A phenylalanine on a strand of the target, a type II secretory pathway component from the Stutzerimonas stutzeri subgroup, sits among several side chains of a 75-residue minibinder. The structures and outcomes described here are computed predictions, plausible but not checked by experiment.

Target: MTAAVERQAPATLHLQAIFRGAQSARAVLNGQSLRVGDTLADARVLAINTNSVLIERDGQQQTLRLVAPIITPSQVRP

Starting binder: MIIIKDKNAYIEAPIERAAGSDEWYVEMFVEFKSGKRIPVEITASSKELAERYVKILIEKAKNGEESAFNDMNFQ

In silico complex, binder last:
């Protein structure tokens, strides 16, 4: 149906680590350290949170999560 | 708990895992000779990755690389 599918789905982005400081933050996606506004594989980083990153790809927003912790209380996280 | 009293920096780097998850968290604290105190929060997808970053950051702190900590630039 969509021949555009053969352009190959964008590479899967894996969020591996987040660094947060007082005035800056960086996220490691597929081994690449990125700041808000940086791009990788046609995705632009919009926001970096404690354990997630918001990206924009092809005009669509997507939230990338680290491993999905199920029992960590929000109070334990800074 | 890692506590290092170096000539160029004082460093704390406790590594913790959130119970029942694969998420690893480090609330690192570095105080440089300038008196500047820089908290660094690391969240990583594995223990090995968290430990690797802690080692890298400790080396940079011992070398007095304060600017790396301002920008979270640890590559």
């Amino acid at each position: 149906m969509t021949a555009a599918v053969e352009r190959q789905a964008p590479a899967t982005l894996h969020l591996q680590a987040i660094f947060r400081g007082a005035q800056s933050a960086r996220a490691v996606l597929n081994g690449q350290s990125l700041r808000v506004g940086d791009t990788l594989a046609d995705a632009r980083v919009l926001a970096i949170n404690t354990n997630s990153v918001l990206i924009e790809r092809d005009g669509q927003q997507q939230t990338l999560r680290l491993v999905a912790p199920i029992i960590t209380p929000s109070q334990v996280r800074p | 708990m890692i506590i290092i009293k170096d000539k160029n920096a004082y460093i704390e780097a406790p590594i913790e895992r959130a119970a029942g998850s694969d998420e690893w968290y480090v609330e690192m604290f570095v105080e440089f000779k300038s008196g500047k105190r820089i908290p660094v929060e690391i969240t990583a997808s594995s223990k090995e990755l968290a430990e690797r970053y802690v080692k890298i950051l400790i080396e940079k702190a011992k070398n007095g690389e304060e600017s790396a900590f301002n920008d979270m630039n640890f590559q």

That phenylalanine is target F19, surrounded by binder I42, Y53, M72 and F74. Alongside it, binder E41, T43 and S45 pair backbone to backbone with target R20, I18 and Q16. All swaps are in the binder, each made on the working design, the best so far.

## Variant 1

S21→G + Y25→F + E41→D + Y53→F leaves predicted binding unchanged. On the pairing strand, the shorter D41 gives up the salt bridge and packing with target R20 but keeps the backbone hydrogen bond. F53, in the first helix, still covers target A17 and F19, suggesting that the hydroxyl is dispensable. The starting sequence remains the working design.

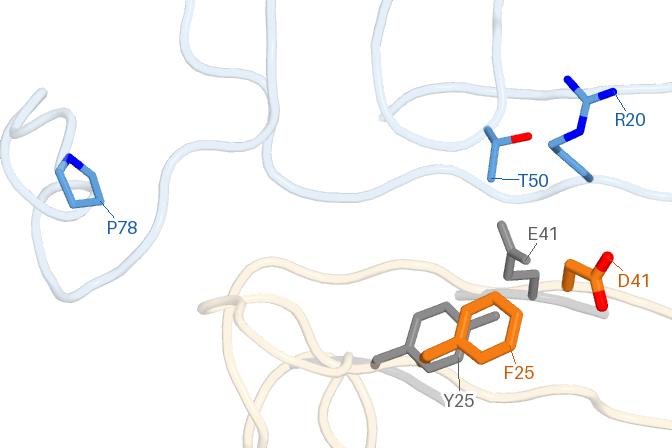
E41→D and Y25→F near target R20, T50 and P78, with old side chains gray, new ones orange and target residues blue. Each close-up shows one of several predicted models, with close polar atoms joined by dashes; the text counts only contacts that most of the models share.

## Variant 2

D22→N + Y25→P + E41→D + M72→S is expected to hurt. Loop residue M72 lies against target F19, G21, S24 and R26, whereas serine keeps only a backbone bond to R26. Binder N70 and D71 also lose their bonds to the target. That loosening may explain the result, though proline could also disturb the binder strand at 25.

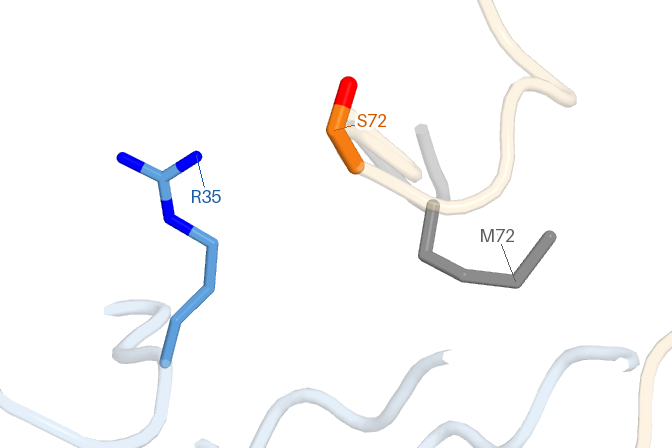
M72→S, with the old binder overlaid on the new pose and target R35 drawn.

## Variant 3

With E41→L alone, predicted binding is unchanged. Leucine cannot form a salt bridge with target R20, yet the backbone pairing survives. This position seems to contribute through its main chain more than its charge.

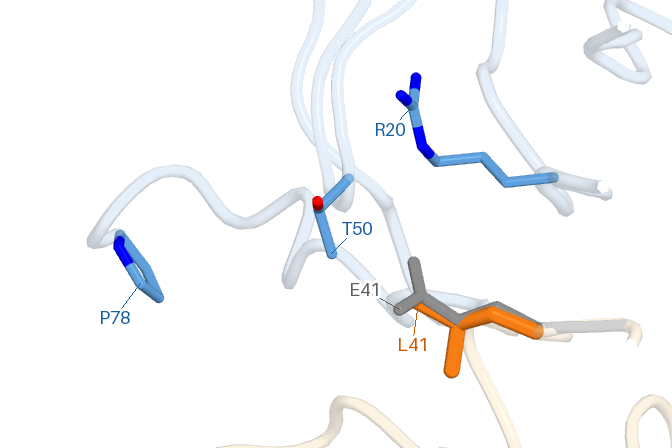
E41→L with target R20, T50 and P78.

## Variant 4

S21→H + E27→I + E41→G + D71→E reduces predicted binding. In the second helix, D71's backbone bond to target R26 gives way to glancing contact. G41 still pairs with target R20, although glycine generally weakens a strand. Either could be responsible, as could an indirect effect from 21 or 27, which make no lasting target contact.

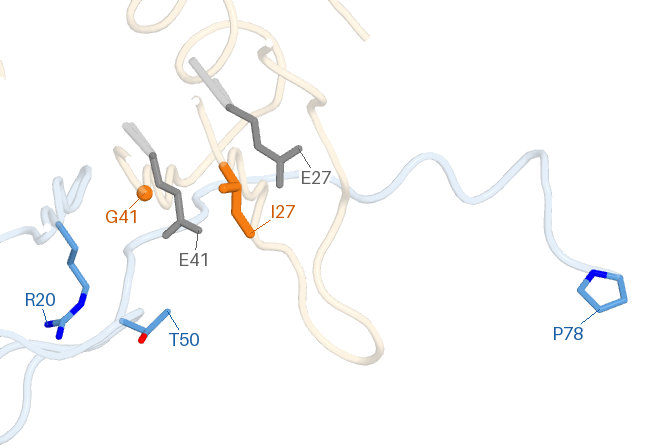
E41→G and E27→I with target R20, T50 and P78.

## Variant 5

Y25→W makes no appreciable difference to predicted binding. The larger ring reaches target T50, which tyrosine does not steadily touch, but the added contact brings no evident benefit and the swap is dropped.

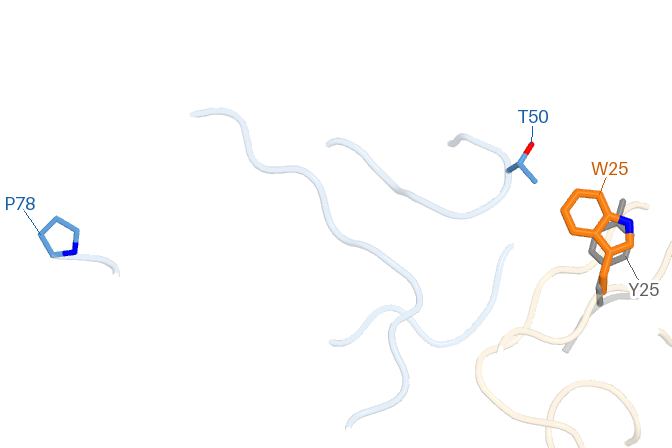
Y25→W with target T50 and P78.

## Variant 6

For A19→K + E27→L + L49→Y + D71→Y, predicted binding is reduced. Y49 rests against target Q16 as leucine does, while 19 and 27 stay off the interface. Replacing D71 again costs the backbone bond to target R26, making it a suspect, but both variants also put a hydrophobic residue in place of binder E27.

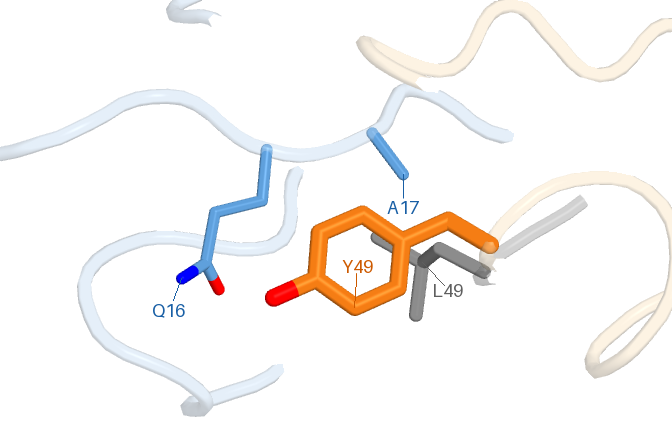
L49→Y beside target Q16 and A17.

## Variant 7

N73→Q is expected neither to help nor to hurt. This loop asparagine only brushes target R26, so little is lost when the longer glutamine finds no stable partner.

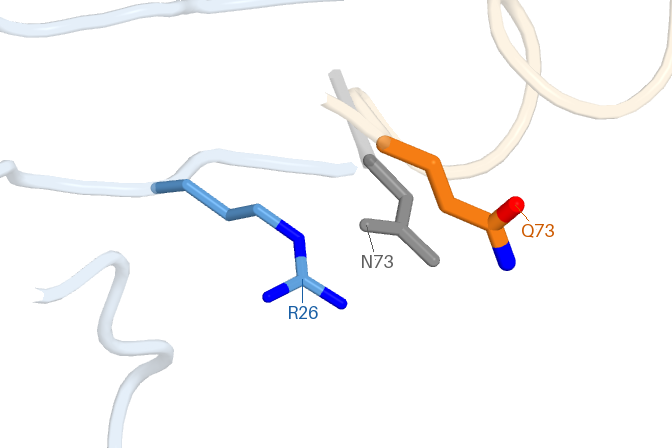
N73→Q near target R26.

## Variant 8

G20→K + Y25→I + S45→A + M72→A leaves predicted binding about where it was. A45, just past the pairing strand, keeps its backbone bond to target Q16 and extends its packing from L66 to Q16, V67 and A68. Binder Y53 also picks up target V28. Meanwhile A72 retains target R26 but releases F19, G21 and S24. Gains may be offsetting losses, so this does not show that M72 is expendable.

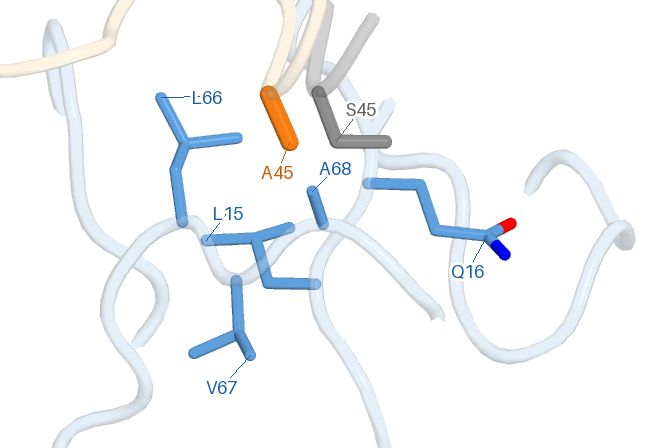
S45→A among target L15, Q16, L66, V67 and A68.

## Variant 9

A44→V improves predicted binding. Alanine on the pairing strand only grazes the target, while valine settles against target A17. Its branched, nonpolar side chain favors strands and plausibly fills spare room here. Binder Y25 now meets target T50 and binder L57 meets F19, although S45 and L49 let go of target Q16. This becomes the working design.

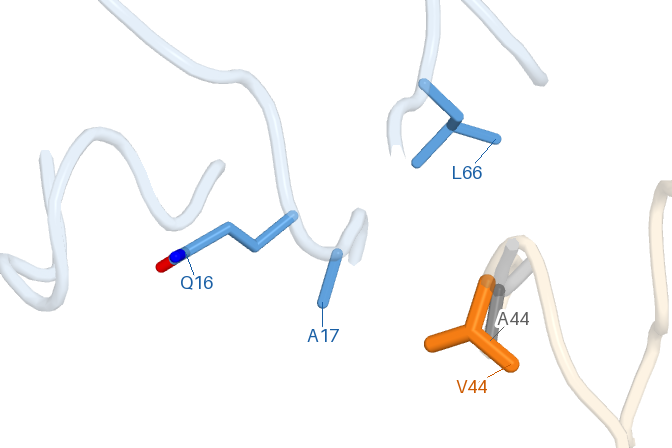
A44→V near target Q16, A17 and L66, with the old binder overlaid on the new pose.

## Variant 10

E41→K + V44→S + E48→D + M72→I is expected to hurt badly. S44 trades the packing on target A17 for a hydrogen bond to the Q16 backbone. K41 puts a positive charge beside target R20, and I72 keeps only F19 from methionine's broad packing surface. Binder T43 also loses target T50 and N51. With so much disturbed, no single swap can take the blame.

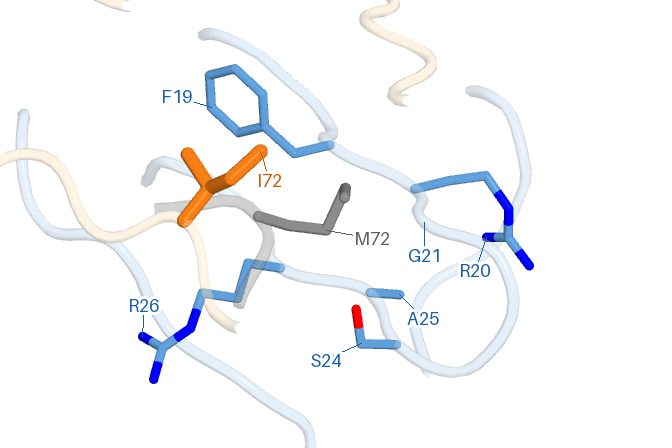
M72→I with target F19, R20, G21, S24, A25 and R26.

## Variant 11

M72→V on its own reduces predicted binding. In the working design, methionine spans target F19, R20, G21, S24, A25 and R26, but valine reaches only F19. Binder F69 and N70 form new backbone bonds with target A22, while N70 loses target S24. A short, branched side chain apparently cannot follow this surface as flexible methionine does.

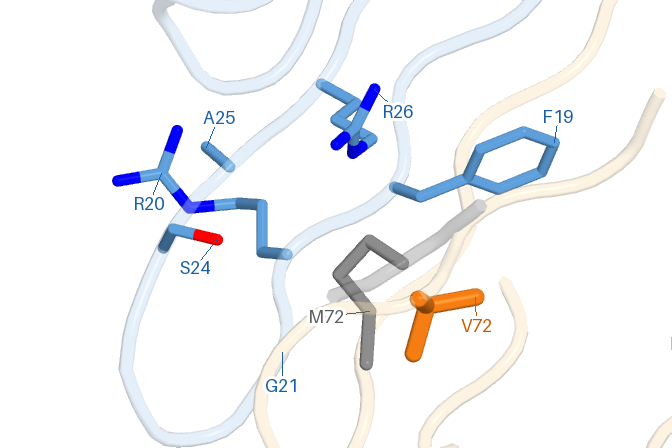
M72→V facing target F19 to G21 and S24 to R26.

## Variant 12

With E41→D + S45→L + R52→K + F74→V, predicted binding is reduced. In the working design, S45 hydrogen-bonds to the backbone of target V67 and A68; leucine lies against that loop without those bonds. The smaller V74 still touches target F19, but binder L57 no longer does. Since D41 was tolerated earlier and 52 is off the interface, 45 and 74 are the likelier causes.

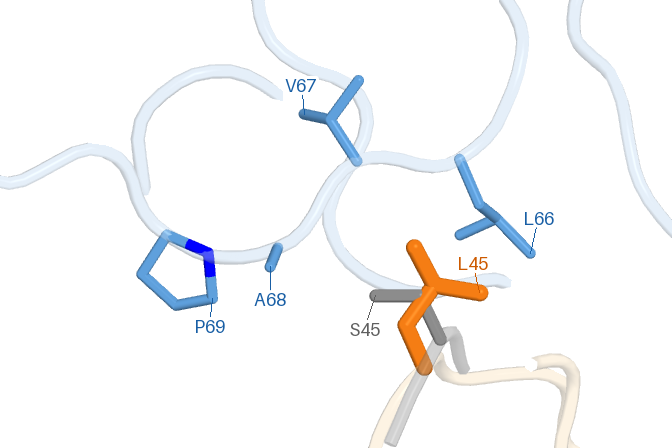
S45→L along target L66, V67, A68 and P69.

## Variant 13

I2→M + A19→K + P39→R + K55→R is expected to help, and all four swaps join the working design. The contacts do not explain the gain. R39, like proline, merely skims target R20, G21 and A22, and the other three have no steady target partner. Removing proline from the pairing strand may stabilize it, but that swap is not isolated.

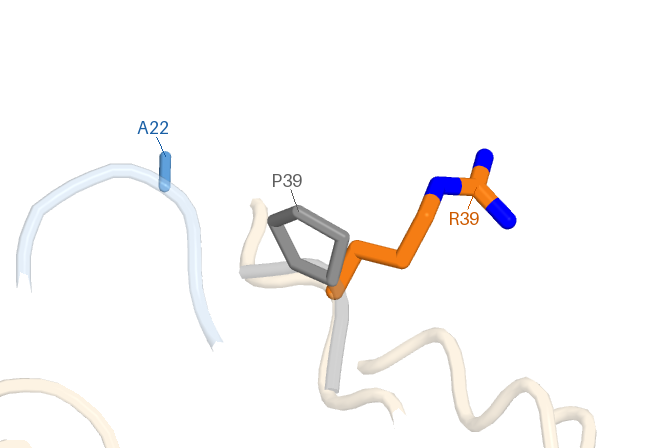
P39→R near target A22.

## Variant 14

After S45→Q, predicted binding is unchanged. Glutamine exchanges serine's hydrogen bond to the target V67 backbone for packing against L66 and V67, and binder S46 gains target P69. The trade looks even, and serine stays.

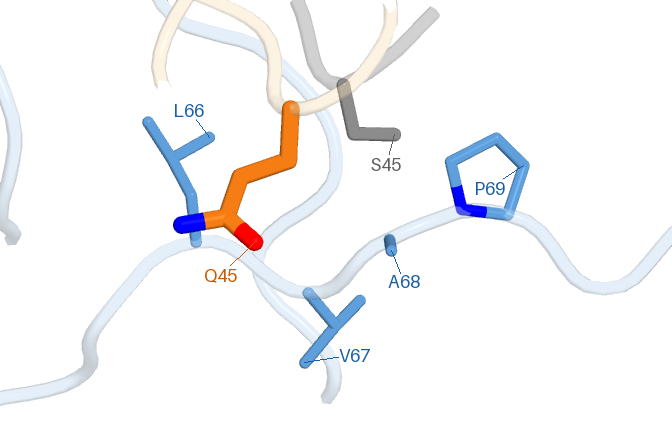
S45→Q beside target L66 to P69.

## Variant 15

Y53→L reduces predicted binding. Tyrosine covers both target A17 and F19, while leucine holds only F19. The binder shifts on the target, and its N70 and D71 lose their backbone bonds to target S24 and R26. Given that phenylalanine was tolerated earlier, the broad aromatic ring is probably what helps seat the binder.

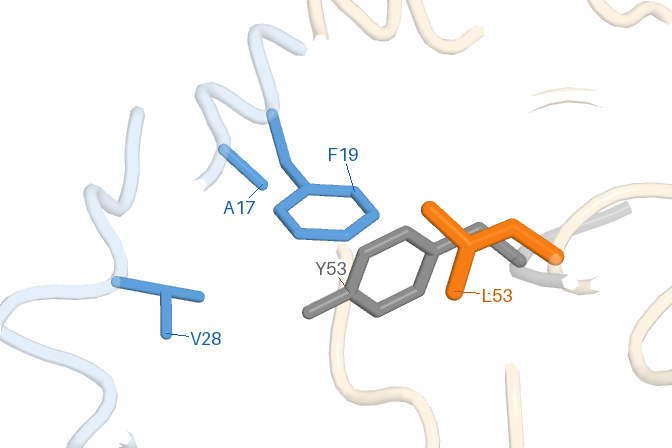
Y53→L with target A17, F19 and V28.

## Variant 16

K33→S + R39→P + I42→V + M72→L is expected to hurt. The contacts offer little explanation: L72 covers everything methionine does plus target A25, V42 still meets target F19, and only binder N73's contact with target R26 disappears. The returning proline or the smaller side chain at 42 may matter, but neither can be separated from the other swaps.

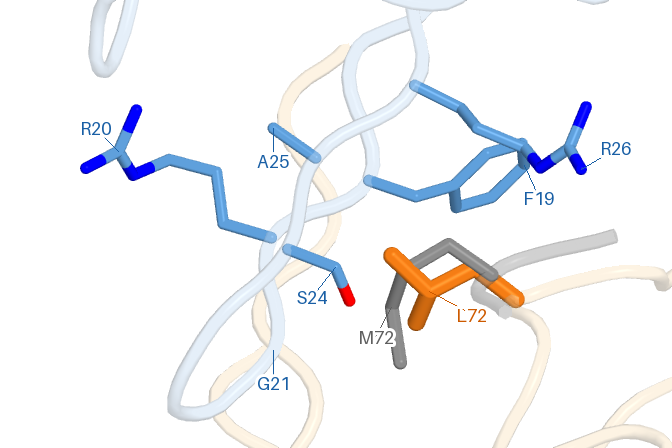
M72→L against target F19 to G21 and S24 to R26.

## The resulting design

The best design is variant 13, carrying I2→M + A19→K + P39→R + A44→V + K55→R. Its predicted binding is greatly improved over the start, and its interface is modelled with confidence.

Final binder: MMIIKDKNAYIEAPIERAKGSDEWYVEMFVEFKSGKRIRVEITVSSKELAERYVRILIEKAKNGEESAFNDMNFQ

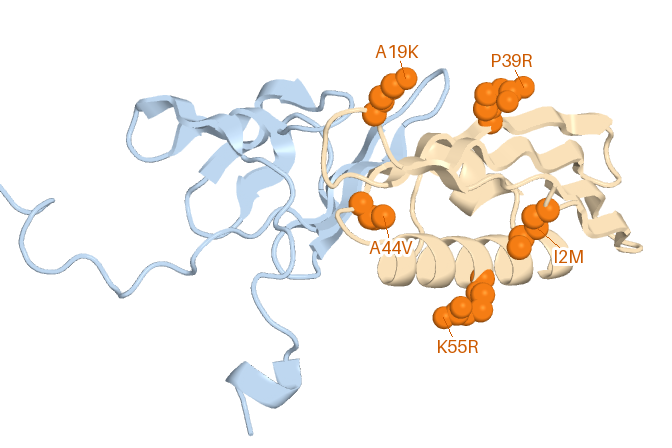
The whole final complex, with the target pale blue, the binder pale orange and side chains that differ from the start as orange spheres.

## What this target wants

The predictions favor a binder strand whose positions 41 and 43 pair with the backbone of target R20 and I18, with T43 also reaching T50, N51 and L66. The salt bridge from 41 appears optional. Valine at 44, against target A17, is the only swap that improves predicted binding when made alone. Position 45 accepts serine or glutamine, and perhaps alanine.

Around target F19, they favor hydrophobic cover from binder I42 and F74, an aromatic ring at 53, and a long, flexible methionine at 72 that extends to target S24 and R26. Backbone bonds from binder N70 and D71 engage those same two residues.

The clearest things to avoid are valine at 72 and leucine at 53. Replacing E27 or D71, or putting proline or glycine into the binder's strands, also accompanies reduced predicted binding, though only in combination with other swaps.